Mutating an Antibody Against a Bacillota Molecular Chaperone

The target is a molecular chaperone from Bacillota: MKLSKYEKETIILTNEEDRYYSVYTFNQGLQKRLKNFAERYPECCYLSNSTKEGSETYIIQKGRLSLNLRPPYAKERIQKALETIQMAREEKSKGS

The starting antibody Fv, numbered sequentially along each chain: VH: QVQLVQSGAEVKKPGASVKVSCKASGYTKSYYFMHWVRQAPGQGLEWMGETLFGSRRLTYNEKFKGKATMTRDTSTSTAYMELSSLRSEDTAVYYCTIRDFVNEDKLYWGQGTLVTVSS VL: DIVMTQTPLSLSVTPGQPASISCRSSQSLLGKDGDDNLEWYLQKPGQSPKLLIYKASNRESGVPDRFSGSGSGTDFTLKISRVEAEDVGVYYCFQFYSLPATFGQGTKLEIK

Predicted complex (target, then binder):
């Protein structure tokens, strides 16, 4: 059976009692990273399930998976970037 | 203690529809697989489809697309399967099951719902 | 679709004697994790199916040790070392490794 892109989910599941995350994913980039990590550190991460449709589930100890939050670009940084582009355009039209 | 309680037996005429319910009690996790399985009288088990609770994923066996519609009410922890345009060959016991999302060897079966289609 | 073929479809056994049921899948059930994605169920008369064996060879909690599963890839066997009267019912192999999930035809076990 062929799954759509919408159906090819990534689910990271844990709770406050468990000492691990369950990472269920169809994302091949994440699968490659998890596979490499599990091969190097089998005591911390392992493949627990896979399906023919291409999902893989990894169990990874808490503390080994970090979820980083990146702030959006500040409005001031965006405005400065636009001003820089504007100035470059004006310099090009004068003598470049 | 996990229990899946299904709605009672139904007797329907050809052309009608029926909605079988499956209520989970004692199962507190938000992510799990719900499967529907049917068994015609004297016949084997047949997988109809699955819902992944916690996501929007629904997967139907192609044989039952257009016949069966799986829905749910998360506020009551109840799943539904509606069968439309009933025919005599839709007479069967319909089971729901839960399979734990993380520990797939943990599963629970409902008691089954007999749907009889006769004129 | 993965077709699951059980043999025999019916089995009549004297109490205390062994029984063996074969299940063959049309495609390999061996996952990347090294586990075979094959389950065995027993449906006793008038009851819902009950899981006996998961991942081809692991007994579910509460299942007597006279039940054992073996095999890999496409060929699997359920064995009952000493059949008891309570073992009467229909045995199914099942896979949900590939969608759609599929059952074997069932093997009816009876006591002579």

All structures and binding outcomes described here are computed predictions, not laboratory measurements.

Step 1. Heavy Tyr31→Leu, Ser55→Lys and Arg56→Pro, with light Ser98→Asp, leave the predicted hold on the target looser. The original heavy residues meet target Ile11 and Leu13, Glu9, and Tyr6, respectively, while light Ser98 hydrogen-bonds to target Glu53. The variant cannot be placed reliably, so repulsion between the new aspartate and Glu53 is only a possibility. The starting antibody remains the parent sequence.

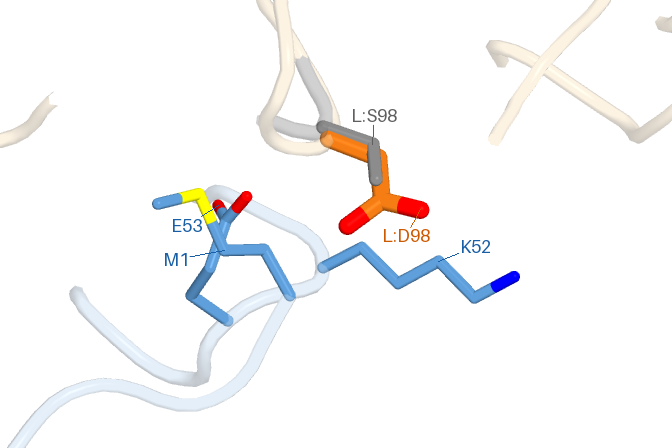
Light Ser98→Asp is shown with the old side chain in gray, the new in orange, and target Met1, Lys52 and Glu53 in blue. Throughout, dashed lines are the polar contacts of just the one model drawn; some don't hold up in repeat predictions, and the text doesn't count them.

Step 2. Relative to the parent sequence, light Asp33→Asn, Tyr97→Val and Ser98→Thr make a poorer predicted binder. Light Asp33 originally rests on target residues 47–49, and light Tyr97 and Ser98 line residues 50–53. Two adjacent β-branched side chains might distort the latter pairing, but there is no dependable structure to show it. The parent stands.

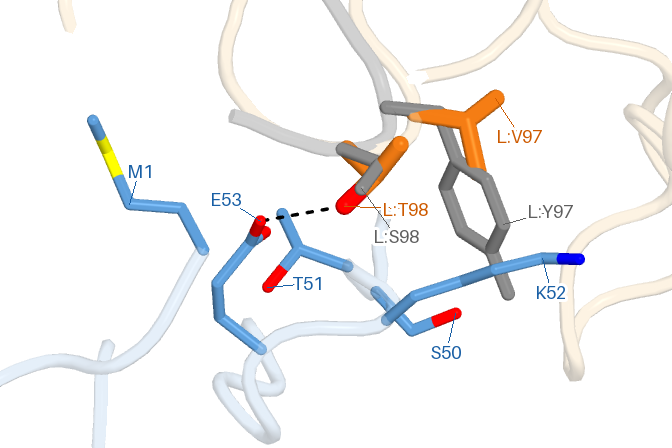
Light Tyr97→Val and Ser98→Thr appear with target Met1 and residues Ser50 to Glu53.

Step 3. With heavy Tyr31→Asn and Glu104→Pro and light Gly31→Ala and Tyr97→Phe, computed binding roughly parallels that of the parent sequence. Light Phe97 keeps the tyrosine's packing and its backbone hydrogen bond to target Lys52, suggesting that the hydroxyl is dispensable. Heavy Asn31 retains target Leu13 but loses Ile11, and target Asn49 loses a hydrogen bond from light Lys55. Nothing is carried forward.

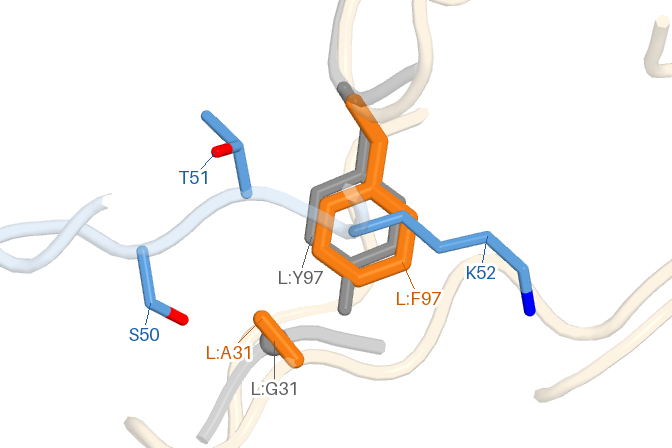
Light Tyr97→Phe and Gly31→Ala appear with target Ser50, Thr51 and Lys52.

Step 4. Modeled here are light Gln27→Trp and Asp33→Asn, which appear to enhance binding. Light Trp27 trades a hydrogen bond to target Lys52 for packing, as suits an indole beside a long cationic side chain. Light Asn33 gains a hydrogen bond to the backbone of target Ser48; an amide can donate where a carboxylate cannot. Although light Lys55 loses its bond to target Asn49, both mutations enter the parent sequence.

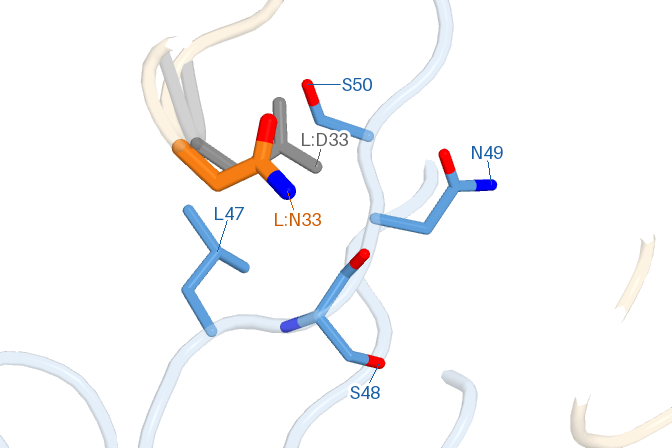
Light Asp33→Asn is drawn with target Leu47, Ser48, Asn49 and Ser50.

Step 5. Where heavy Ser55→Arg and Phe101→Val and light Lys32→Thr and Ser98→Arg are made, predicted affinity slips. Valine does not reproduce the packing of heavy Phe101 on target Ile11, Leu13 and Tyr24. The salt bridge from light Lys32 to target Glu56 disappears, as do the serines' hydrogen bonds to target Glu9 and Glu53. The antibody docks differently, and the variant is dropped.

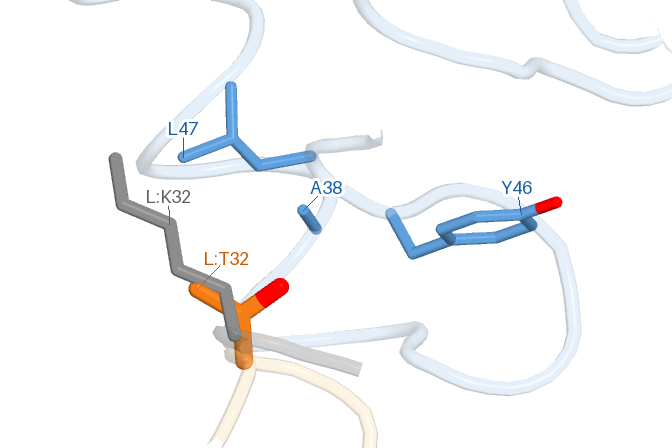
Light Lys32→Thr is drawn with target Ala38, Tyr46 and Leu47, the old binder superimposed on the new pose.

Step 6. Three mutations are made: heavy Val102→Phe and Glu104→Ala, and light Trp27→Gln. The computed outcome is a decline. Heavy Phe102 reaches target Leu13 as well as Ser22, but alanine removes the hydrogen bond that heavy Glu104 now makes to target Asn49. Light Gln27 returns from packing against target Lys52 to hydrogen bonding. Any of the three could be responsible, and none is kept.

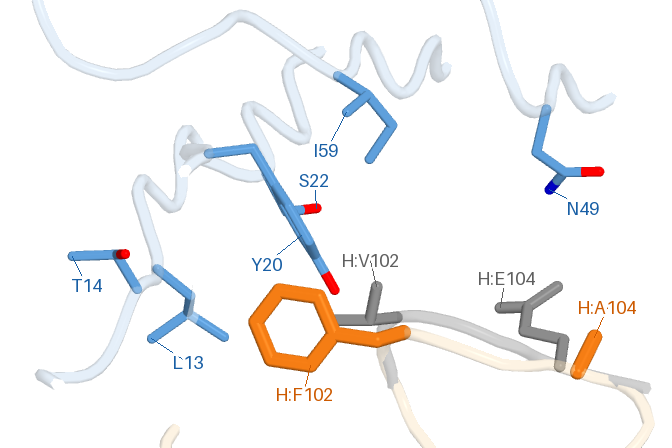
Heavy Val102→Phe and Glu104→Ala appear with target residues including Leu13, Ser22 and Asn49.

Step 7. Heavy Glu104→Leu leaves the predicted hold tighter than in the parent sequence. Packing against target Asn49 replaces the hydrogen bond, which is evidently not essential. Leucine plausibly covers this neutral residue without the cost of stripping water from a charge. It joins the parent sequence.

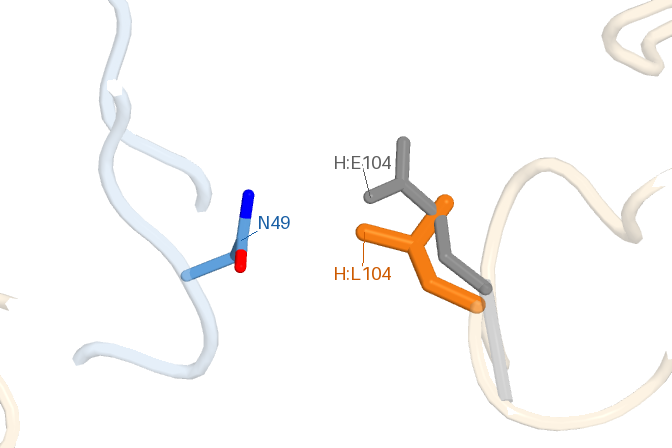
Heavy Glu104→Leu is shown beside target Asn49.

Step 8. Relative to the parent sequence, light Tyr97→Leu and Leu99→Arg make a poorer binder in the model. Light Leu97 keeps the backbone bond to target Lys52 but packs only against Thr51, where the ring spans Ser50 to Lys52. Light Arg99 loses the backbone bond to target Met1 and the packing against Glu53. This thinner contact along CDR-L3 probably explains the result, and both are discarded.

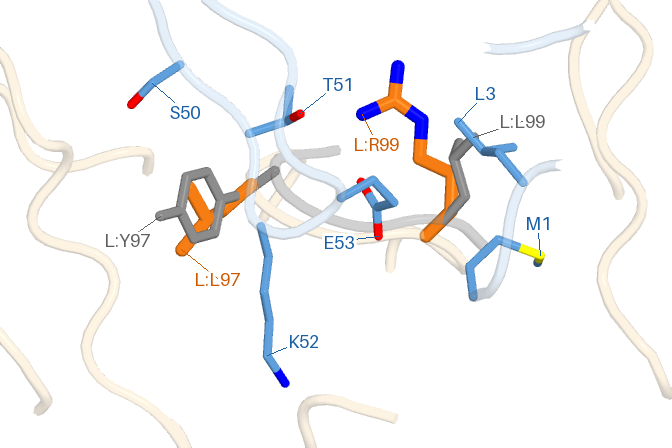
Light Tyr97→Leu and Leu99→Arg appear with target Met1, Leu3 and residues Ser50 to Glu53.

Step 9. The light Trp27→Thr and Ser98→Tyr variant is predicted to underperform the parent sequence by a wide margin. The short threonine loses target Lys52, while light Tyr98 still touches it but forfeits the hydrogen bond to target Glu53. Heavy Arg57 and Leu104 also lose their packing against target Glu7 and Asn49, suggesting a wider disturbance. The parent is retained.

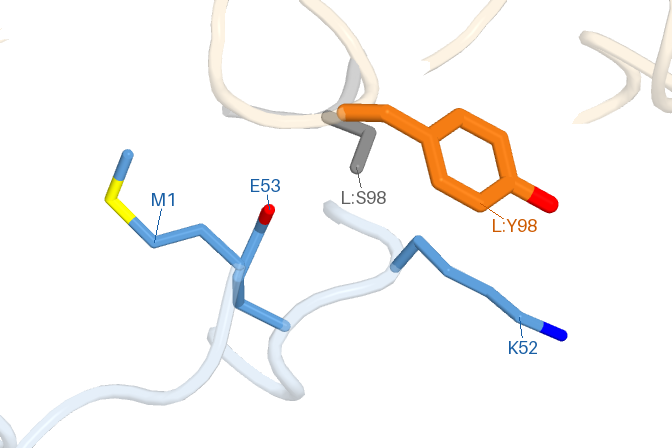
Light Ser98→Tyr is drawn with target Met1, Lys52 and Glu53.

Step 10. The mutation modeled is heavy Leu104→His, and it appears to impair binding. Both side chains lie against target Asn49, so the contacts do not explain the difference. A preference for an aliphatic group over a polar one would fit, and leucine stays.

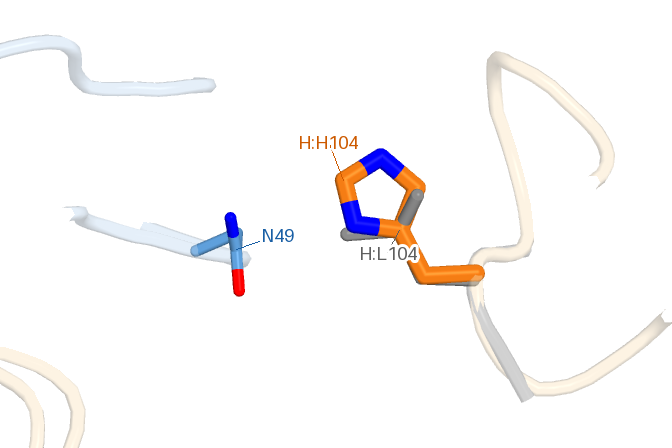
Heavy Leu104→His is shown beside target Asn49.

Step 11. Where heavy Phe33→Tyr and light Leu99→Phe and Pro100→Glu are made, expected affinity climbs. Light Phe99 gives up target Met1 but adds Leu3, Phe26 and Thr51, a largely nonpolar patch suited to a ring. Light Glu100 settles against target Met1, and heavy Tyr33 grazes target Tyr24. Heavy Arg56 gains a hydrogen bond to target Tyr6, while heavy Arg57 loses target Glu7 and Tyr24. The new aromatic packing is a plausible cause, though not isolated, and all three mutations are adopted.

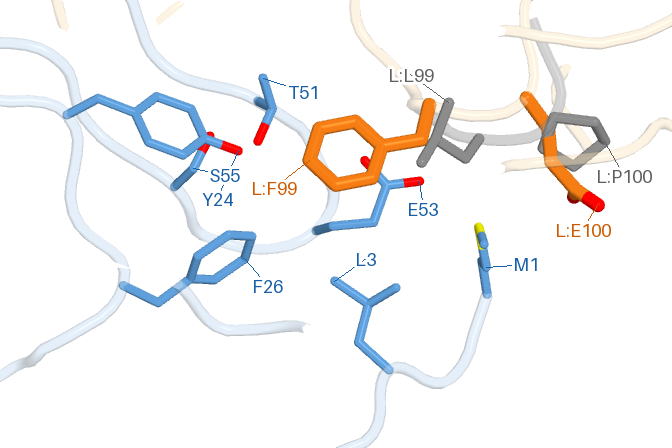
Light Leu99→Phe and Pro100→Glu appear with target residues including Met1, Leu3, Phe26, Thr51 and Glu53.

Step 12. The antibody receives heavy Tyr33→Lys and light Tyr97→Phe and Ser98→Arg. The predicted outcome is a steep decline, with no trustworthy arrangement of the complex. Since light Phe97 is tolerated in step 3, suspicion falls on the two new positive charges, one near target Tyr24 and one replacing the serine bonded to target Glu53. The parent is unchanged.

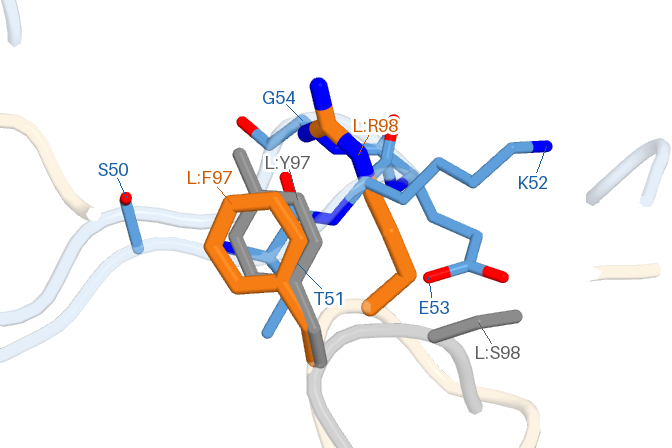
Light Tyr97→Phe and Ser98→Arg are overlaid on the earlier design's pose, with target residues Ser50 to Gly54.

Step 13. Heavy Ser55→Gly, Arg56→Ile and Lys106→Arg, with light Asp36→Ser, leave the modeled hold tighter. Glycine surrenders the hydrogen bond to target Glu9, but the backbone of heavy Ile56 supplies one. Its side chain lies against target Tyr6 and Glu9, without the arginine's bond to Tyr6. Light Asn33 and Asn37 gain hydrogen bonds to the target's Leu47 backbone and Asn49, respectively. Heavy Arg106 and light Ser36 make no lasting contact, so any contribution is presumably indirect. All four enter the parent sequence.

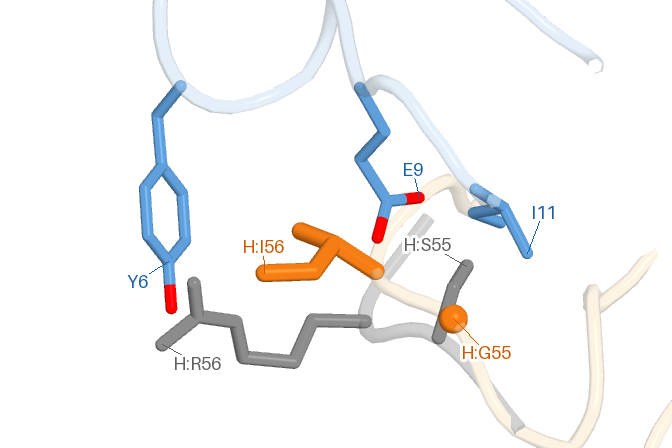
Heavy Arg56→Ile and Ser55→Gly appear with target Tyr6, Glu9 and Ile11.

Step 14. Relative to the parent sequence, heavy Tyr31→Val makes a roughly equivalent predicted binder. Like asparagine in step 3, valine keeps target Leu13 and loses Ile11, suggesting that this second contact matters little. Light Glu100 regains packing against target Met1, while light Asn33 loses its bond to target Leu47. Tyrosine stays.

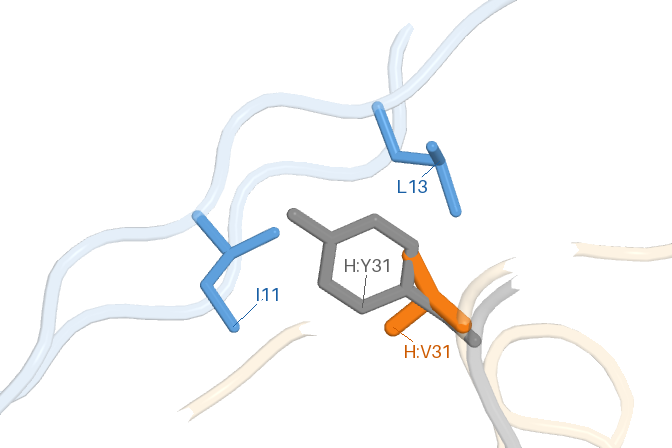
Heavy Tyr31→Val is drawn with target Ile11 and Leu13.

Step 15. With heavy Phe101→Arg and light Ser98→Arg, computed binding falls far short of the parent sequence. The variant's placement is too uncertain to yield contacts. A charged group probably suits the hydrophobic surface of target Ile11, Leu13 and Tyr24 poorly, though the loss of light Ser98 may also count. Neither mutation is kept.

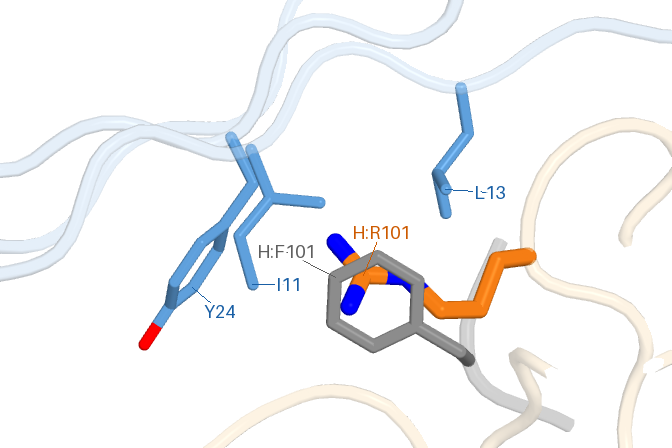
Heavy Phe101→Arg is drawn with target Ile11, Leu13 and Tyr24.

Step 16. Modeled together, heavy Phe101→Tyr and Val102→Gly and light Lys32→His and Ser98→Gly appear to impair binding severely. Heavy Tyr101 keeps target Leu13 but trades Ile11 and Tyr24 for Ser22, and both glycines only brush the target. Light His32 reduces the salt bridge with target Glu56 to a hydrogen bond. New links from heavy Lys29 to target Asp18 and Tyr20 evidently do not compensate, and the variant is dropped.

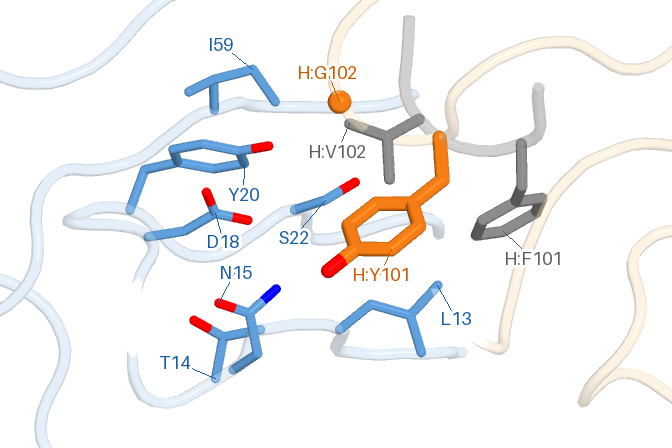
Heavy Phe101→Tyr and Val102→Gly appear with target residues including Leu13, Tyr20, Ser22 and Ile59.

The best design combines steps 4, 7, 11 and 13, and is predicted to bind far better than the start: VH: QVQLVQSGAEVKKPGASVKVSCKASGYTKSYYYMHWVRQAPGQGLEWMGETLFGGIRLTYNEKFKGKATMTRDTSTSTAYMELSSLRSEDTAVYYCTIRDFVNLDRLYWGQGTLVTVSS VL: DIVMTQTPLSLSVTPGQPASISCRSSWSLLGKNGDSNLEWYLQKPGQSPKLLIYKASNRESGVPDRFSGSGSGTDFTLKISRVEAEDVGVYYCFQFYSFEATFGQGTKLEIK

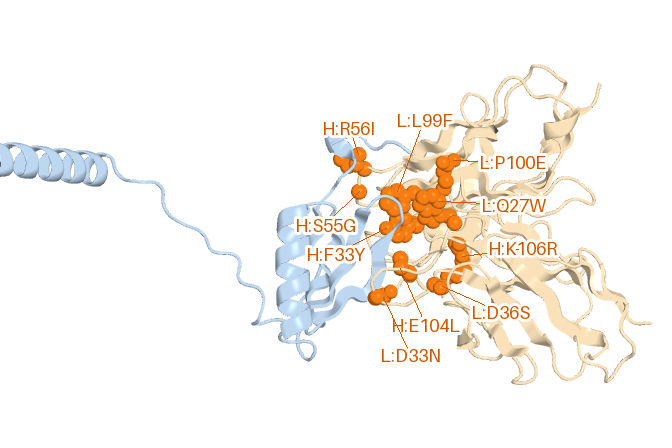
The final complex shows the target in pale blue and the antibody in pale orange, with side chains that differ from the start as orange spheres.

On the heavy chain, the predictions favor nonpolar cover: Phe101 over target Ile11, Leu13 and Tyr24, Val102 against target Ser22, Ile56 against target Tyr6 and Glu9, and Leu104 against target Asn49. Leu104 is the only gain traced to a single mutation. Heavy position 31 tolerates a smaller residue such as valine.

On the light chain, they favor aromatic rings at position 27 beside target Lys52, at 97 along target Ser50 to Lys52, and at 99 against target Leu3 and Phe26. Polar partners complete the fit: light Asn33 for the target backbone at Leu47 and Ser48, light Lys32 for target Glu56, and light Ser98 for target Glu53.

They disfavor histidine at heavy 104 and, less certainly, positive charge at heavy 33, heavy 101 or light 99. Every variant replacing heavy Phe101, light Lys32 or light Ser98 is predicted to bind worse. Although those mutations always come with others, all three residues are best preserved.